# Fitting a helical minibinder to a phage tail assembly protein

A binder that lies against helices has to bury their hydrocarbon side chains while accommodating the charged groups among them. That was the problem posed by a phage tail assembly protein from an Anaerolineales bacterium, where the site mixed leucine, alanine, proline and tyrosine with acidic residues. All structures and outcomes described here came from a structural model and remain unverified by experiment.

Target sequence, possibly one domain of the protein: MHQEYEFQLPCGFYDELGQLHQFGRMRLATALDEMESLTNAQQQGNLNLLPALLLSRVITQLGPFAGVDGYMLQQLYAADVAYLSDLYLRLNSPENLQLQTTCPQCQVSYQVEVISR

Starting minibinder of 75 residues: NEEERERKFRELRRELEEAFRAFRRKSRSEALISMAAGLIDYLMELMRSGDPRDWEYAYGAGQRLLRYLRRRAAQ

The two are predicted to dock like this:
Amino acid sequence: MHQEYEFQLPCGFYDELGQLHQFGRMRLATALDEMESLTNAQQQGNLNLLPALLLSRVITQLGPFAGVDGYMLQQLYAADVAYLSDLYLRLNSPENLQLQTTCPQCQVSYQVEVISR
Amino acid sequence: NEEERERKFRELRRELEEAFRAFRRKSRSEALISMAAGLIDYLMELMRSGDPRDWEYAYGAGQRLLRYLRRRAAQ
């Protein structure tokens, strides 16, 4: 099985039918993902775009969507973006880190286990 | 209690900035550097939002991020 990881957003988002979505999948970034995202951010003259460009490449599913773009990421709660950024860091480095978080918008607790070596 | 939260915010921000600089010196990945920097910004924004629930979440996540950055910088 290729390395894709299921995740649950702490807050989630509502679709146009009012349904809440919290689940998605993230794969590991490749060296190509990182190089092309960096080139893209540099060509746009704004390295602050790099996190969003990276997340849009490695998130393979978010709720009913088979991928995400920068617009969708901008619509997420800040806690969800922080969660995805943290997940990226842990998955794409060797450390194993156990993390427990609570969604501040809905006060739902969950545990996130990050395996790193 | 508000005074205590402000003190913890300033201390965490200082510690994260210090750990991030050490992490950046050791990291060979612009992607990880940018992601960590963005994450710090999001957490600091949450702690300034005025919602105590945002504050608690961001403080916990910030402490875990601090441990991550220090560990990576020590390698």

The binder's second helix ran along the site, from the target's L38 past L54 and L89 to A78. Its third helix reached the target's A79 at one end and S93, P94 and E95 at the other. At each step a script altered the best design so far, the incumbent, and the variant was compared with it.

## The middle of the second helix

The first step, A36L, sharply reduced predicted binding. The binder's alanine had rested against the target's L89, whereas the leucine variant could not be placed reliably on the target. The space probably suited a methyl group and little more. The starting design remained the incumbent.

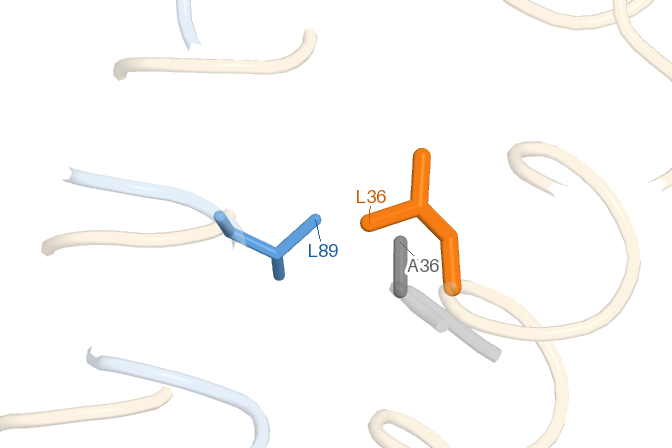
A36L beside the target's L89, with the old side chain in gray, the new one in orange and target residues in blue. Dashes in these pictures mark polar contacts in a single prediction; the text follows the consensus of the predictions, so the two can differ.

The second step combined L39I with R71W and gave a much poorer predicted binder. The binder's L39 had lain across the target's A82, S85 and D86, while R71, on the third helix, only grazed the target's E95. No convincing complex emerged, and either the repositioned branch or the bulky indole could have been responsible. Neither was kept.

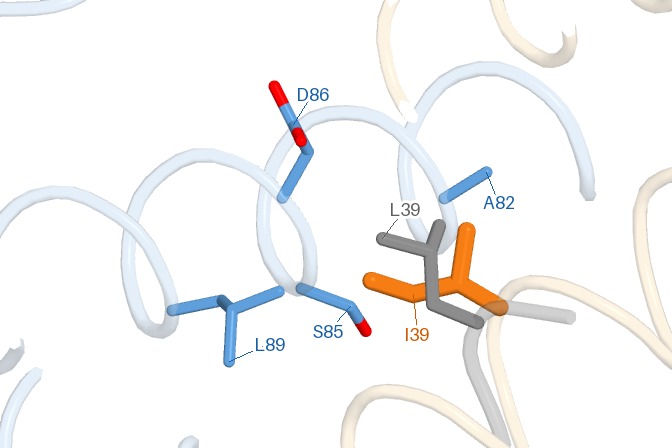
L39I with the target's A82, S85, D86 and L89.

With S34A and L39Y together, predicted binding was essentially unchanged. The alanine met the target's L50 and P51 as serine had. The tyrosine kept leucine's partners, reached the target's L89 and formed a hydrogen bond to D86. Position 39 could apparently hold a ring, but the pair offered no net gain and the incumbent stood.

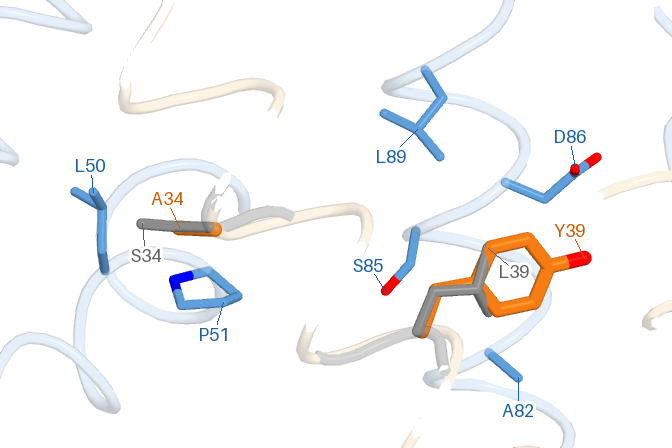
S34A and L39Y with the target's L50, P51, A82, S85, D86 and L89.

## Around the target's prolines and leucines

Predicted affinity rose with Y57F, on the third helix. The tyrosine had packed against the target's A79, and phenylalanine kept that contact while adding P10. Removing the hydroxyl may have let the ring settle against these nonpolar residues without the cost of burying a polar group. This variant became the incumbent.

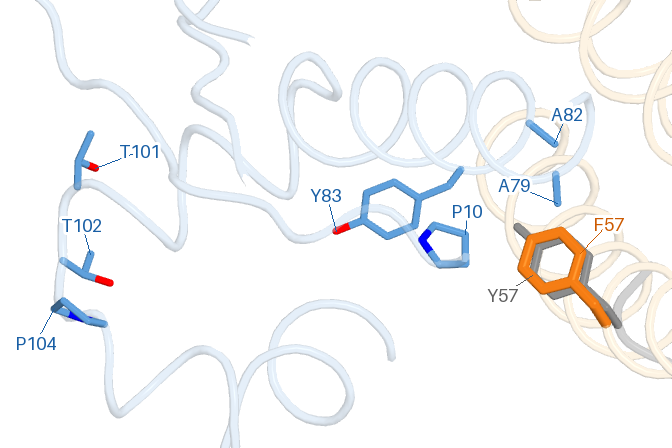
Y57F with target residues including P10, A79, A82 and Y83.

The fifth step, M35I, made predicted affinity fall steeply. The binder's methionine had nestled among the target's P51, L54, L55, S85, Y88 and L89. Isoleucine no longer reached L55, and the binder's L32 and A36 both lost touch with the target's L89. A shorter side chain that branched near the backbone seemed to fill the pocket poorly and unsettle its neighbors, so methionine stayed.

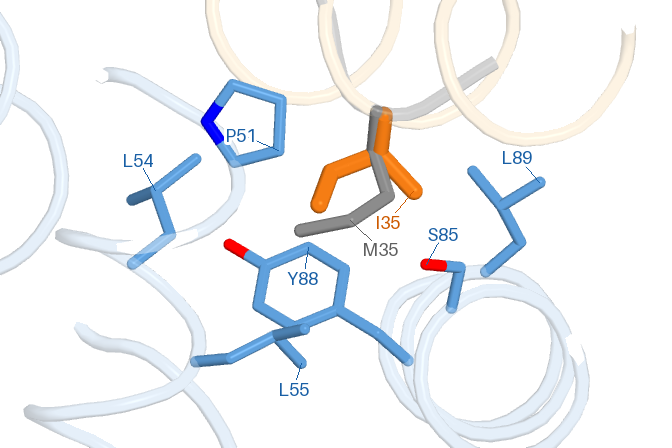
M35I among the target's P51, L54, L55, S85, Y88 and L89.

Next came E30I with A58G, a pair that improved predicted binding. Like the glutamate before it, the binder's I30 lay against the target's L38, now matching hydrocarbon with hydrocarbon. Position 58 had no lasting contact with the target as either residue. The better match to L38 was a plausible cause, although the changes were never separated. Both were carried forward.

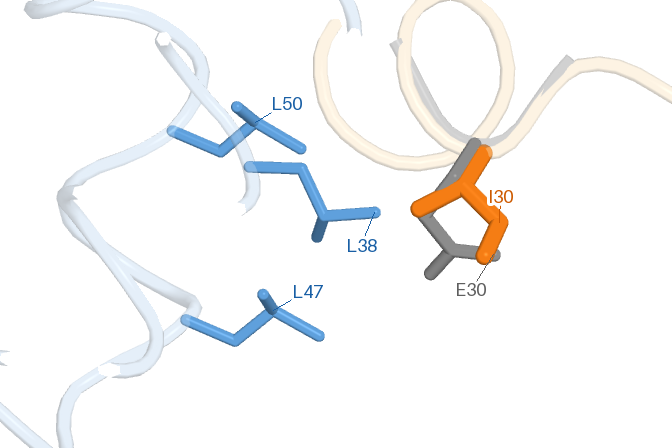
E30I with the target's L38, L47 and L50.

## The charged flank of the third helix

R64E left predicted affinity about where it was. The binder's arginine had packed against the target's R117 and sat near the like charge of R90. Glutamate gave up the packing and only brushed R90. Any relief of repulsion may have been offset by the lost contact, and the change was not adopted.

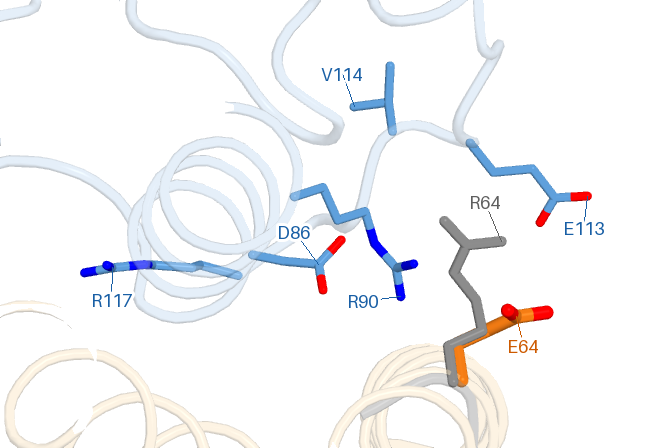
R64E with target residues including D86, R90 and R117.

The eighth step, R71H, also made no appreciable difference to predicted binding. In the incumbent, the binder's R71 packed against the target's E95 and formed a salt bridge with it, while histidine offered a hydrogen bond instead. Either polar partner seemed adequate for this carboxylate, and arginine was retained.

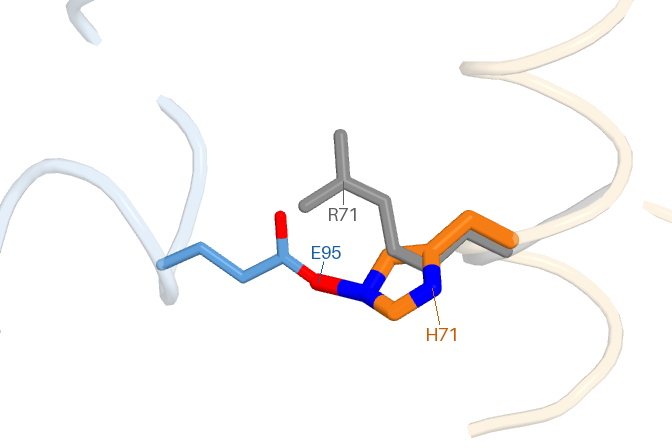
R71H beside the target's E95.

## The central pocket and its surroundings

L39A produced a poorer predicted binder. Where leucine had covered the target's A82, S85 and D86, alanine scarcely reached S85. The binder's Y42 and L43 now packed against the target's A82, and its R64 gained a backbone hydrogen bond with the target's R90. These adjustments apparently did not replace the surface that leucine had buried, so the incumbent held.

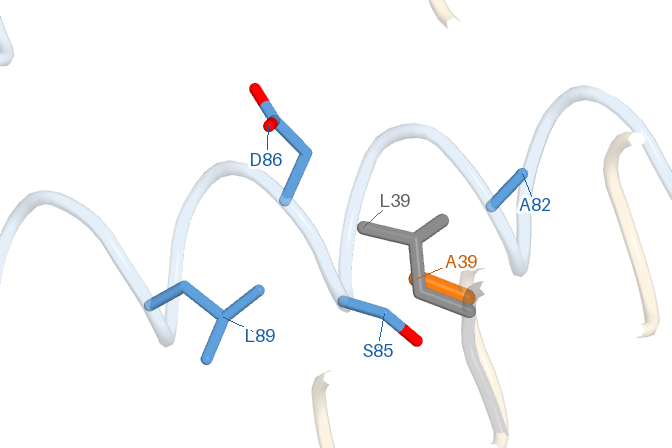
L39A with the target's A82, S85, D86 and L89.

When L43R was paired with R71Y, predicted binding was greatly reduced. The binder's L43 had been in marginal contact with the target's A82, and R71 had paired with the target's E95. The variant had no dependable binding arrangement. A charge beside the nonpolar face may have been costly, or tyrosine may have fitted badly, but the pair could not distinguish these causes and was discarded.

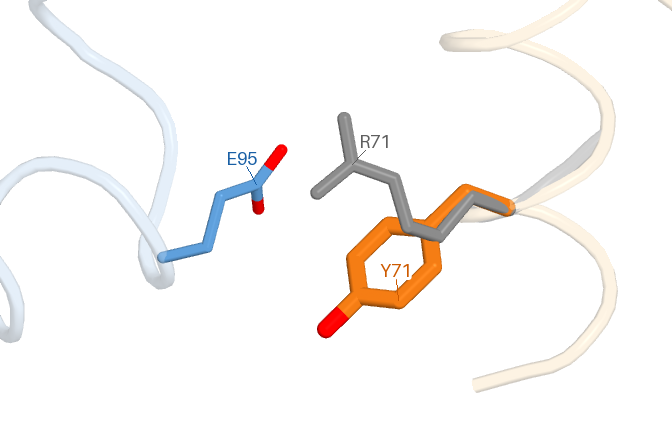
R71Y beside the target's E95, with the variant laid onto the earlier design's pose.

The eleventh step introduced M35F, and predicted affinity fell a long way. Phenylalanine touched the same target residues as methionine, including L55. However, the binder's A31 lost the target's L54, and its A36 lost the target's L89. The rigid ring probably propped the helix away from the surface. Together with the isoleucine result, this suggested that the pocket needed methionine's slender, flexible shape, and the incumbent kept it.

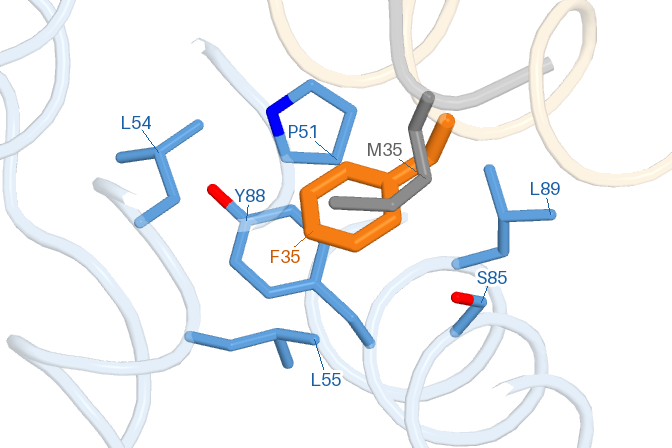
M35F among the target's P51, L54, L55, S85, Y88 and L89.

S34V with L39Q made a far poorer predicted binder. The binder's serine had fitted against the target's L50 and P51, and its leucine against A82, S85 and D86, but the model found no trustworthy placement for the variant. Valine might have crowded the first site, or glutamine might have been too polar for the second. Both changes were dropped.

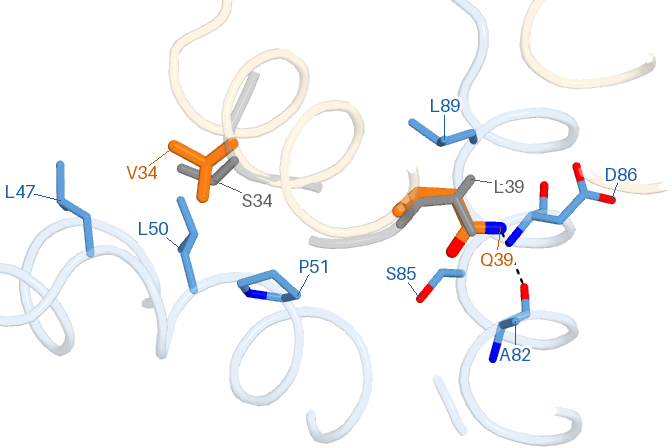
S34V and L39Q with target residues including L50, P51, A82, S85 and D86.

## Along the target's A78 to D86

Predicted binding was severely reduced by F57T. The ring had packed against the target's P10 and A79, whereas threonine made no persistent contact. The binder also lost the packing of A36 on the target's L89, that of L46 on the target's A79, and the salt bridge from R71 to the target's E95. A new bridge from the binder's R72 to E95 did not compensate. The ring seemed to steady the wider interface, and it stayed.

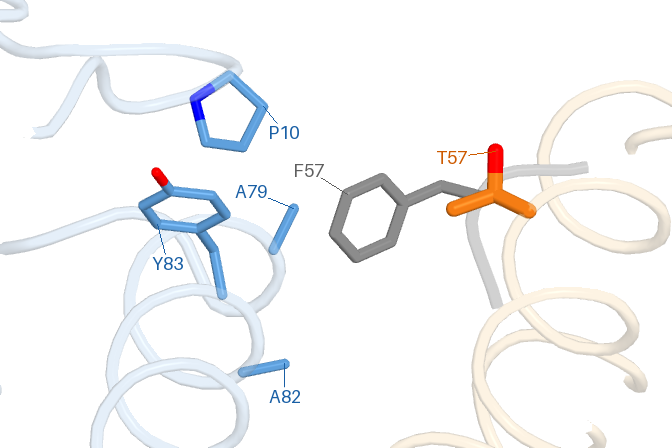
F57T with the target's P10, A79, A82 and Y83.

The fourteenth step, L39R, lowered predicted affinity drastically. Leucine's packing on the target's A82, S85 and D86 gave way to a complex that could not be modelled with confidence. Although D86 might have seemed an inviting partner, burying a guanidinium group there probably cost more than a salt bridge could return. The incumbent was unaltered.

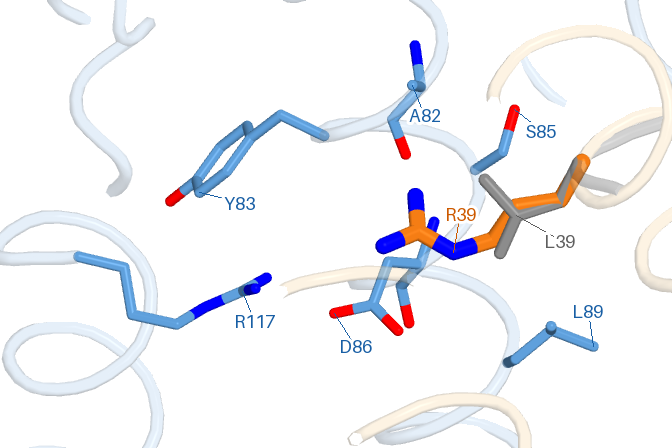
L39R with target residues including A82, S85, D86 and L89, with the variant laid onto the earlier design's pose.

Y42I gave a better predicted binder. The binder's tyrosine had lain against the target's A78 and V81, and isoleucine kept both while adding A82. Elsewhere, the binder's R71 stopped packing on the target's E95, though their salt bridge remained. A compact aliphatic group appeared to suit this patch of small nonpolar residues better than a phenol did, and the variant took over as incumbent.

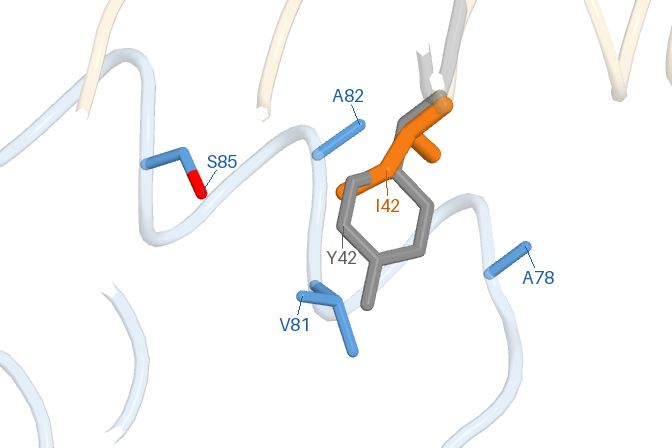
Y42I with the target's A78, V81, A82 and S85.

## Beside the target's E34 and L54

With A31R and S34V, predicted affinity fell heavily. The binder's A31 had packed against the target's E34 and L54. Arginine formed a salt bridge with E34 but lost L54, and the binder's L32 parted from the target's Y88. Valine kept serine's contacts with the target's L50 and P51. The added bulk probably disturbed a close fit, though neither change could be blamed alone. The incumbent was retained.

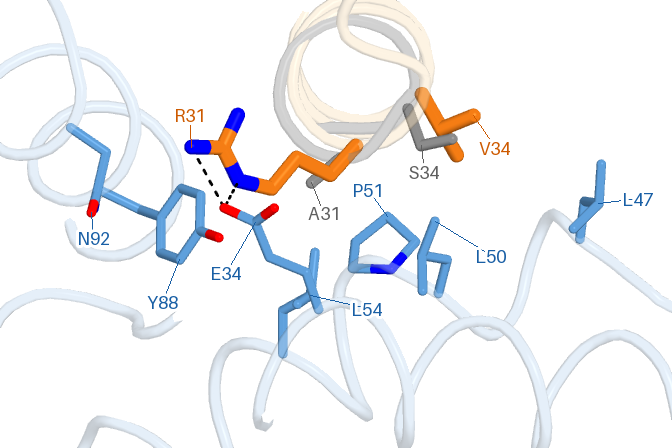
A31R and S34V with target residues including E34, L50, P51, L54 and Y88.

## What the site favored

The best design carried E30I, Y42I, Y57F and A58G. It was a far better predicted binder than the start, with a confidently modelled interface.

Final sequence: NEEERERKFRELRRELEEAFRAFRRKSRSIALISMAAGLIDILMELMRSGDPRDWEFGYGAGQRLLRYLRRRAAQ

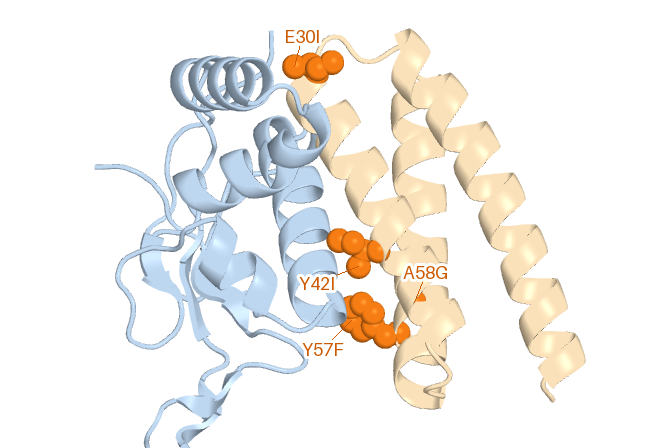
The final complex, with the target in pale blue, the binder in pale orange and the side chains that differ from the start as orange spheres.

The predictions favored a closely fitted, largely nonpolar second helix. At its center, the binder needed methionine at 35 for the pocket lined by the target's L54, L55, Y88 and L89, with leucine at 32 and a small alanine at 36 alongside. Position 39 needed a substantial, uncharged side chain: leucine served, and tyrosine was tolerated alongside S34A. Small residues at 31 and 34 and isoleucine at 30 were also favored, although that evidence came only from paired changes.

Around the target's A78 to A82 and P10, the predictions favored isoleucine at binder position 42 and phenylalanine at 57, with the untested L46 packing nearby. Polar residues of the third helix attended to the target's S93 and E95, and the changes R64E and R71H on that flank had little effect. The choices to avoid were isoleucine or phenylalanine at 35, extra bulk at 36, alanine or arginine at 39, and loss of the ring at 57. Throughout, the model favored close nonpolar fit over added polar contacts.